The starting design was an antibody Fv set against an ArsR family transcriptional regulator from Eremococcus coleocola, where it lay across a mostly helical surface and the adjoining loops.

Target sequence: MQHEHELVQIFKLLGHPIRLTIVKLLSDADHMTVGAIVDAVELPQPTVSQQLAKLKAGNIVDAERAGTNVKYSLSNPIVKQIVKDIK

Starting design: VH: EVQLLESGGGVVQPGGSLRLSCAASGFKSKAFSSNWVRQAPGRGLEWVSAIGAVLGRTYYADSVKGRFTISRDNSKNTLYLQMNSLRAEDTAVYYCAKNELLERPGSQGIVIYYWGQGTLVTVSS VL: DIVMTQSPLSLPVTPGEPASISCRSSQSLLHIDGNNRLDWYLQKPGQSPQLLIYLASKRASGVPDRFSGSGSGTDFTLKISRVEAEDVGVYYCMQSLEKRLTFGQGTRLEIK

In silico complex, binder last:
């Protein structure tokens, strides 16, 4: 039941065009700041930040502080495999 | 190891067309945008066009908008510039240039880092 | 478009002496992330451009520490503490705040 709930949540989170785009970007380029993600995906920073917060709350990405910067990375092993398979 | 190689330059009459290609190899990541930058003989650098790697949004300098089209074939790692309605002022060396994620302690930037050797386009009567 | 203005356009220098190149933008290059989106390129004779400085002040890999960048907002400076013969070429500033990139006119550095 816990495992099925986690899978359902993953698919709900990945079923959004912006979140899927961010996840695919992070699978290709590791440990990116919000600013770098914004530049790469070409979307407004508030939109990117909101979607990153959802991905973090859903345990798909990790946020790591390095001094004054926050860097995001793809951390969920199920999601890493999903992105690898759909490439 | 990273290489960008432009081709397709040549001599063409005003009003003519050319398609430039830029073959890319040795890149770890396909996530960053690509650009065309030109340099008229004896002149400075002029940015021409860019295409984003993720959403594929395209951007053009006003001097070429409506006449030039940037595109990409990710399966071939090749960037294209279709140039129509060419004018004498389009005469230049055309460079392919690619962004990269650069990192130093406390900072991260996506900047144009890789440049090809350029291909010459000459538009003359 | 953001207009980039360099001065001087020609810079003759005696080897071993310092050099300074100014770049001004028609609007602030300070991005919301706190970085100034201003990069410096060198084009040596017969070569493609190469990155020297990014984000106003960060040296690219392999760039000697005699090169330094500074400034913020609309005013930026590239300095070479001791010019060497291999530093000859044309220096360009470029803004990357907007997707429609723009270069300065270039500064030709040459040995007296």
């Amino acid at each position: 039941m816990q495992h099925e709930h986690e899978l359902v949540q993953i698919f709900k989170l990945l079923g959004h065009p912006i979140r899927l785009t961010i996840v695919k970007l992070l699978s290709d380029a590791d440990h990116m700041t919000v600013g770098a993600i914004v530049d790469a995906v070409e979307l407004p920073q508030p939109t990117v930040s909101q979607q990153l917060a959802k991905l973090k709350a859903g345990n798909i990405v990790d946020a790591e502080r390095a001094g004054t910067n926050v860097k995001y990375s793809l951390s969920n092993p199920i999601v890493k495999q999903i992105v690898k398979d759909i490439k | 190891e990273v290489q960008l190689l432009e081709s397709g330059g040549g001599v063409v009459q005003p009003g003519g067309s050319l398609r430039l290609s830029c073959a890319a190899s040795g890149f770890k990541s396909k996530a960053f945008s690509s650009n065309w930058v030109r340099q008229a003989p004896g002149r400075g650098l002029e940015w021409v066009s860019a295409i984003g790697a993720v959403l594929g949004r395209t951007y053009y300098a006003d001097s070429v908008k409506g006449r030039f089209t940037i595109s990409r074939d990710n399966s071939k790692n090749t960037l294209y510039l279709q140039m129509n309605s060419l004018r004498a002022e389009d005469t230049a060396v055309y460079y392919c240039a690619k962004n990269e994620l650069l990192e130093r302690p406390g900072s991260q930037g996506i900047v144009i880092y890789y440049w090809g050797q350029g291909t010459l386009v000459t538009v003359s009567s | 478009d953001i207009v980039m203005t360099q001065s001087p356009l020609s810079l003759p220098v005696t080897p071993g002496e310092p050099a300074s190149i100014s770049c001004r933008s028609s609007q602030s290059l300070l991005h919301i992330d706190g970085n100034n989106r201003l990069d410096w390129y060198l084009q040596k004779p017969g070569q493609s451009p190469q990155l020297l400085i990014y984000l106003a002040s960060k040296r690219a890999s392999g760039v000697p520490d005699r090169f330094s960048g500074s400034g913020s907002g609309t005013d930026f400076t590239l300095k070479i503490s001791r010019v060497e013969a291999e530093d000859v070429g044309v220096y360009y500033c470029m803004q990357s705040l907007e997707k429609r990139l723009t270069f300065g006119q270039g500064t030709r550095l040459e040995i007296k």

All structures and effects on binding described here came from computational prediction, not from experiments. Numbering runs sequentially along each chain. Antibody residues are marked heavy or light, and unmarked residues belong to the target.

The first heavy-chain loop hydrogen-bonded to D28. In the second, heavy V54 and L55 covered a largely nonpolar patch of T21, A40, V41 and L43. The third reached from A36 and A40 past T33 to N69 and K71, while light R37 and K99 formed salt bridges with D39 and E42.

The first mutant carried heavy G106Q+S107M+I110T. The glycine's backbone had bonded to N69, the serine had grazed that residue, and the isoleucine had rested on A36 and A40. The modelled interface deteriorated, and no reliable pose emerged. Replacing glycine may have restricted the loop, and threonine offered the alanines less nonpolar surface, but the effects could not be separated.

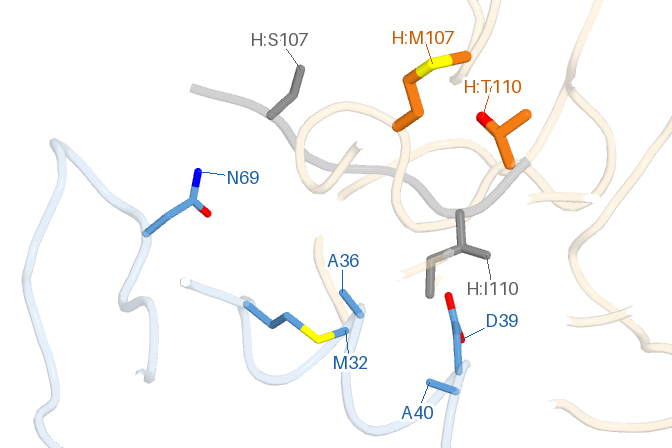
Heavy I110T+S107M laid onto the earlier pose near A36, A40 and N69, with old side chains gray, new ones orange and target residues blue. Only one of the repeated predictions is pictured each time, with dashes for its possible hydrogen bonds; the description keeps to bonds found in a majority of the models.

Heavy S29R+Q108D came next, together with light K99R. The serine had bonded to D28, the glutamine to T33 and the backbone of H31 and T33, and the lysine to D39's backbone and E42. The predicted effect was strongly negative, leaving the binder's placement uncertain. Aspartate is shorter than glutamine and cannot donate the same hydrogen bonds, which made it one plausible cause.

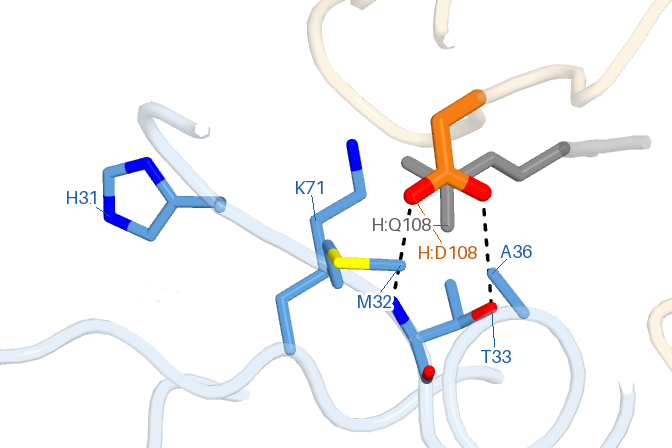
Heavy Q108D beside the target's H31, M32 and T33.

Heavy Q108N with light K99R altered the same contacts around T33, D39 and E42. This mutant ranked lower than the start, again without a dependable pose. Asparagine retains the amide but holds it one carbon closer to the main chain, so reach may have mattered, although the light-chain edit remained another possible cause.

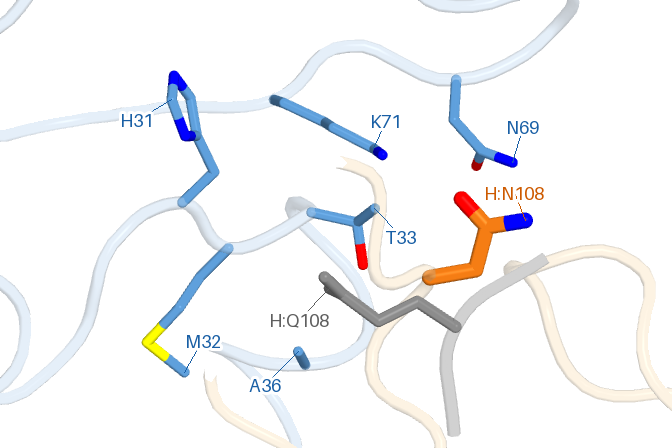
Heavy Q108N near the target's H31, T33 and K71.

Heavy R57E was paired with light I32V. The arginine had lain against E42 and bonded to its backbone, whereas the isoleucine only brushed Q45. The pair was expected to reduce affinity. The glutamate placed a negative charge near E42, suggesting repulsion, and the valine made no lasting contact. Heavy L55 also lost L43, and light K99 its bond to D39's backbone.

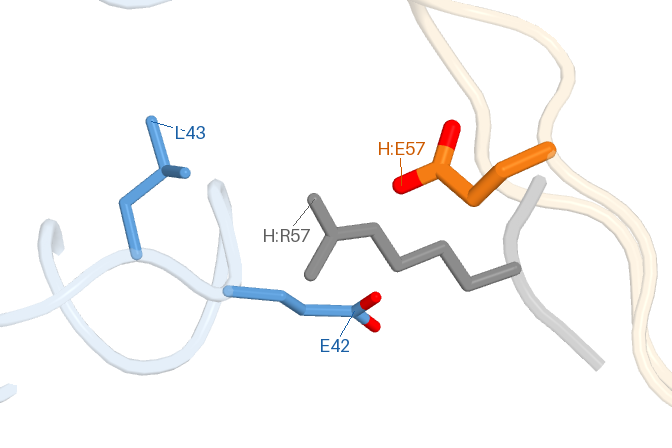
Heavy R57E next to E42 and L43.

Heavy L55I and light R37K changed the residues covering L43 and pairing with D39. The ranking scarcely moved. Isoleucine still covered L43, as suits a similar nonpolar side chain. The new lysine did not hold the target, but light K99 switched its salt bridge from E42 to D39, perhaps compensating. The start remained the best design so far.

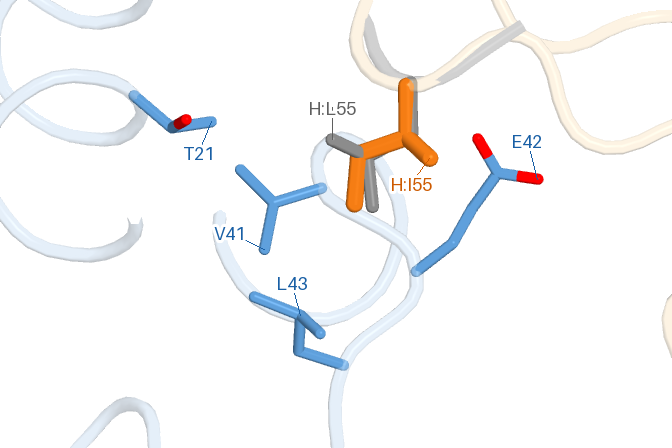
Heavy L55I among T21, V41 and L43.

In heavy L55D+R57K+L101I, the outgoing residues had respectively covered L43, held E42, and lightly touched M32 and A36. The modelled interface deteriorated. Aspartate replaced a nonpolar contact with a like charge near E42, a likely penalty, and lysine found no stable partner. The isoleucine settled against M32, but heavy S29's bond to D28 disappeared.

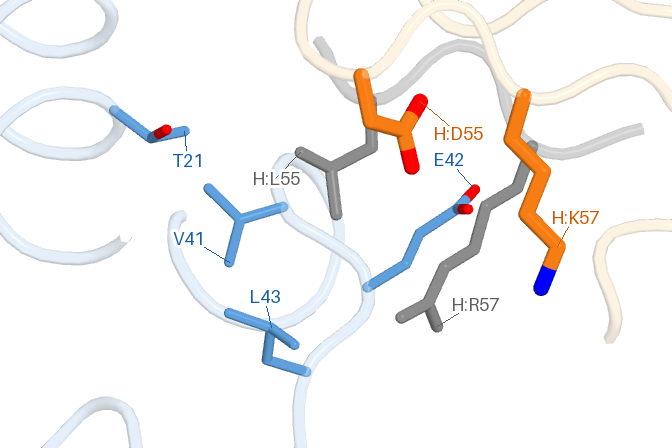
Heavy L55D+R57K facing E42 and L43.

Heavy A31F+G106L+S107T replaced an alanine whose backbone bonded to D28, along with the glycine and serine beside N69. The predicted effect was negative. Phenylalanine pressed against L25 and D28, neither of the other new residues held the target, and the pose shifted. Light H31 gained contacts with G35 and D39, but the heavy chain lost V41, L43 and its serine bond to D28. The added bulk may have displaced the antibody.

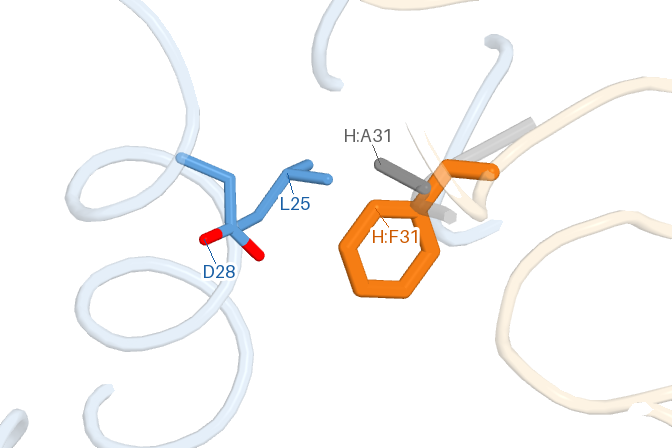
Heavy A31F alongside L25 and D28.

Heavy L55I+S107N and light I32P revisited the contact with L43 and the glancing ones with N69 and Q45. Predicted affinity was essentially unchanged. Isoleucine again kept L43, asparagine still only skimmed N69, and proline had no consistent partner. Heavy Q108 gained packing on M32 and K71 while light K99 lost its salt bridge, changes that may have offset each other.

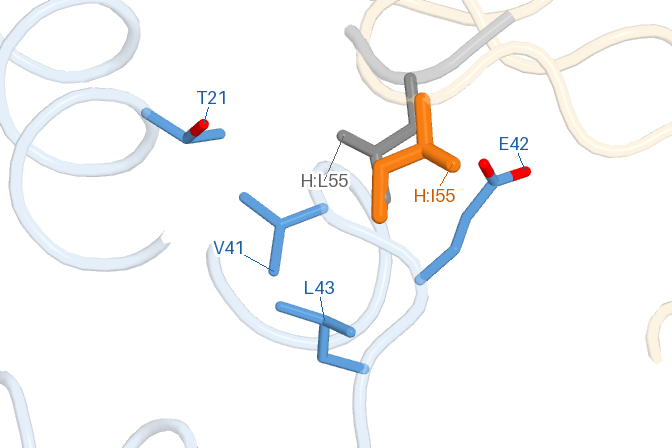
Heavy L55I with T21, E42 and L43.

Heavy A31S+V54L changed the alanine at D28 and the valine lying on T21, A40 and V41. The modelled interface improved, and this mutant became the best design so far. Serine kept the backbone bond to D28 and added one through its hydroxyl, while the longer leucine extended the packing to L25. Both plausibly helped by adding to existing contacts, even though light K99 lost its salt bridge with E42.

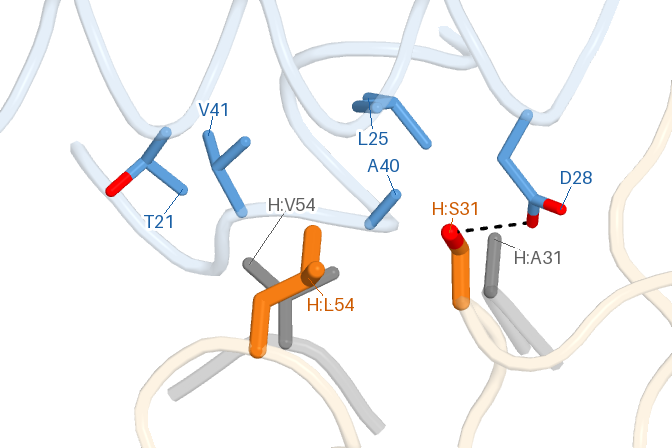
Heavy V54L+A31S with T21, L25, D28, A40 and V41.

Heavy R57N+R104S+I110V was built on that design. The first arginine had held E42, the second had no regular partner, and the isoleucine had covered A36 and A40. The mutant ranked higher and was carried forward. Valine now lay against A36 and D39, and light D33 reached G35. Asparagine barely met E42, and serine stayed clear of the target. A smaller nonpolar residue may have let the helix sit closer, though the contacts did not clearly explain the gain.

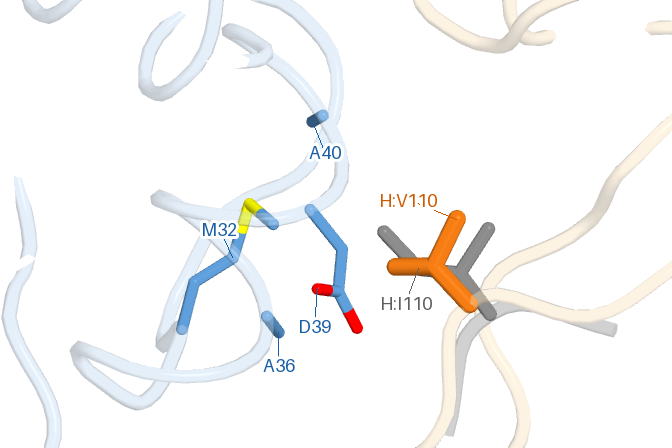
Heavy I110V near A36, D39 and A40.

Heavy S31R+L55Y+N57A replaced the serine bonded to D28, the leucine now covering both T21 and L43, and the asparagine grazing E42. These edits were expected to reduce affinity sharply. Arginine lay against L25 and D28 without forming a salt bridge, and the hydrogen bonds from heavy residues 29 to 31 vanished. Tyrosine bonded to T21 but gave up L43, while alanine remained marginal. As with phenylalanine earlier, a large residue at heavy 31 probably crowded D28.

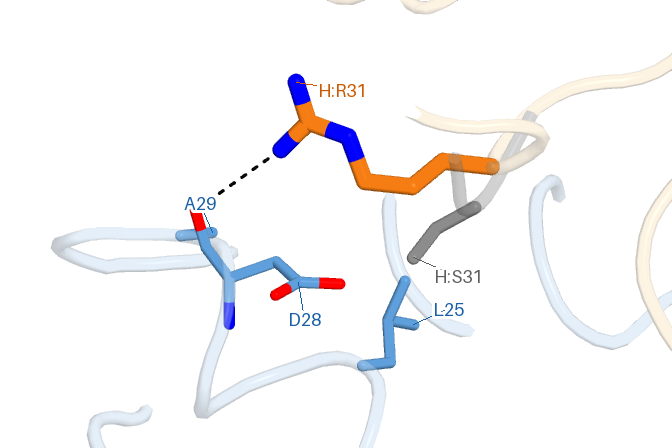
Heavy S31R beside L25, D28 and A29.

Heavy P105G was combined with light H31R+I32F. The proline had made no sustained contact, the histidine had skimmed V38 and Q45, and the isoleucine by now rested on Q45. The predicted effect was positive, making this the best design so far. Arginine formed a salt bridge with D39 and bonded to G35's backbone, and phenylalanine spread over G35, V38 and Q45. Because G35 lacks a side chain, it probably left room for both. Heavy V110 gained a backbone bond to D39, and the new glycine, though away from the target, may have contributed through loop flexibility.

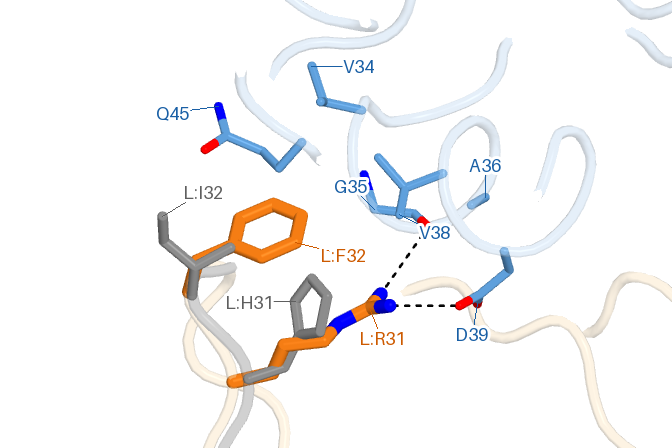
Light H31R+I32F against G35, V38, D39 and Q45.

Heavy G52F+L101I and light R31Y changed a glycine just touching E42, a leucine now resting on M32, and the arginine holding G35 and D39. The mutant ranked lower. Phenylalanine met E42 and isoleucine kept M32, but tyrosine preserved only the packing on G35. Losing the arginine's salt bridge and hydrogen bond was a likely cost, and heavy V110's bond to D39 and light K99's bridge to E42 went too.

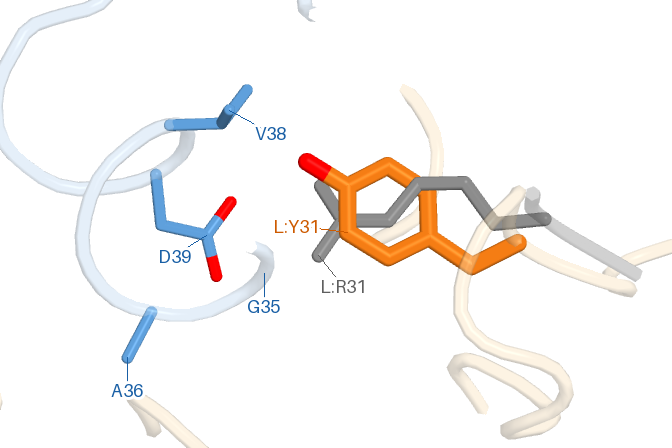
Light R31Y near G35 and D39.

Heavy L101F+V110L and light R37S altered the leucine on M32, the valine on A36 and D39, and an arginine paired with D39. The modelled interface deteriorated. Phenylalanine added A29, but the new leucine traded A36 for A40 and lost the backbone bond, and serine no longer reached D39. Light R31 and F32 also lost some packing, suggesting that extra bulk, the missing charge or both had loosened the fit along the helix.

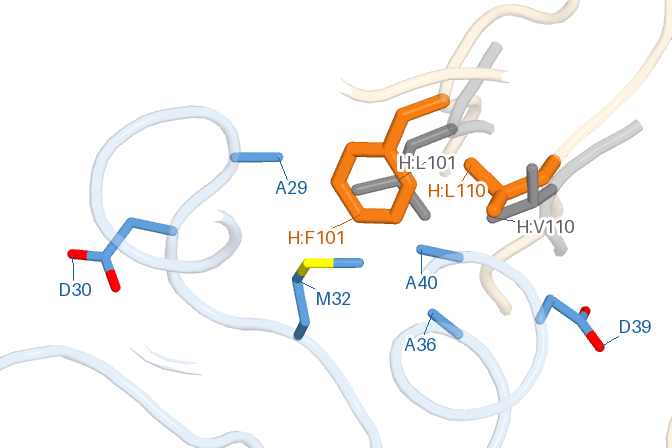
Heavy L101F+V110L with A29, M32, A36, D39 and A40.

Light R37K+K99R+L101Y exchanged the basic residues paired with D39 and E42, plus a leucine without steady contact. The predicted effect was neutral, and the edits were not kept. Both salt bridges survived and tyrosine stayed off the target, though heavy V110's backbone bond and light F32's contact with V38 lapsed. Charge seemed to matter more here than the choice of lysine or arginine. This tolerance also pointed toward heavy 108 as the problem in the earlier light K99R mutants.

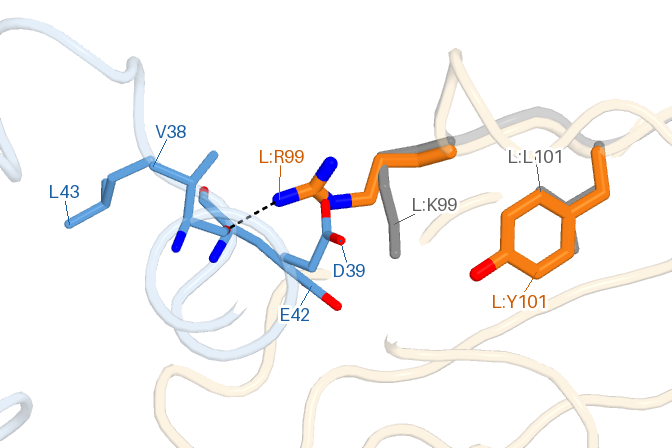
Light K99R+L101Y near D39 and E42.

The best design overall combined heavy A31S+V54L+R57N+R104S+P105G+I110V with light H31R+I32F. It ranked far higher than the start, and its interface was predicted with confidence.

Final design: VH: EVQLLESGGGVVQPGGSLRLSCAASGFKSKSFSSNWVRQAPGRGLEWVSAIGALLGNTYYADSVKGRFTISRDNSKNTLYLQMNSLRAEDTAVYYCAKNELLESGGSQGVVIYYWGQGTLVTVSS VL: DIVMTQSPLSLPVTPGEPASISCRSSQSLLRFDGNNRLDWYLQKPGQSPQLLIYLASKRASGVPDRFSGSGSGTDFTLKISRVEAEDVGVYYCMQSLEKRLTFGQGTRLEIK

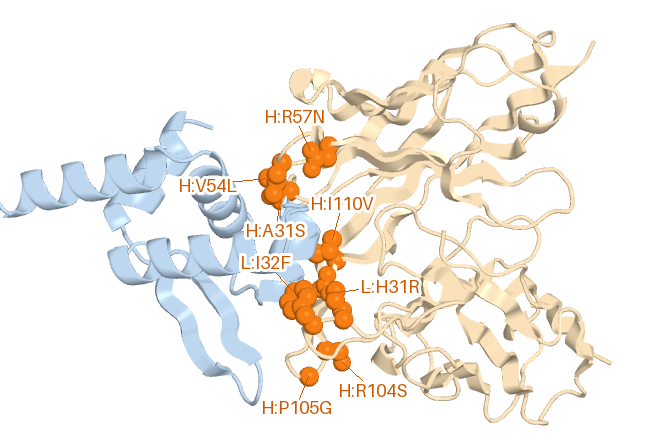
The whole final complex, with the target pale blue, the binder pale orange and side chains that differ from the start as orange spheres.

For this target, the predictions favored small hydrogen-bonding residues around D28, with serine at heavy 29 and 31, and aliphatic cover for T21, L25, A40, V41 and L43, with leucine at heavy 54 and leucine or isoleucine at heavy 55. In the third heavy loop they favored glycine at 106 beside N69, glutamine at 108 for T33 and the neighboring backbone, and a compact valine at 110. Heavy E103 with K71 and heavy Y59 with E42 remained in the interface but were never varied. On the light chain, they favored positive charges at 31, 37 and 99 facing D39 and E42, and an aromatic ring at 32 over G35, V38 and Q45.

They disfavored acidic residues near E42, bulk at heavy 31, larger residues at heavy 106, shorter ones at heavy 108, and removal of the charges facing D39. Since every mutant combined edits, these preferences remained inferences from modelled contacts rather than isolated effects.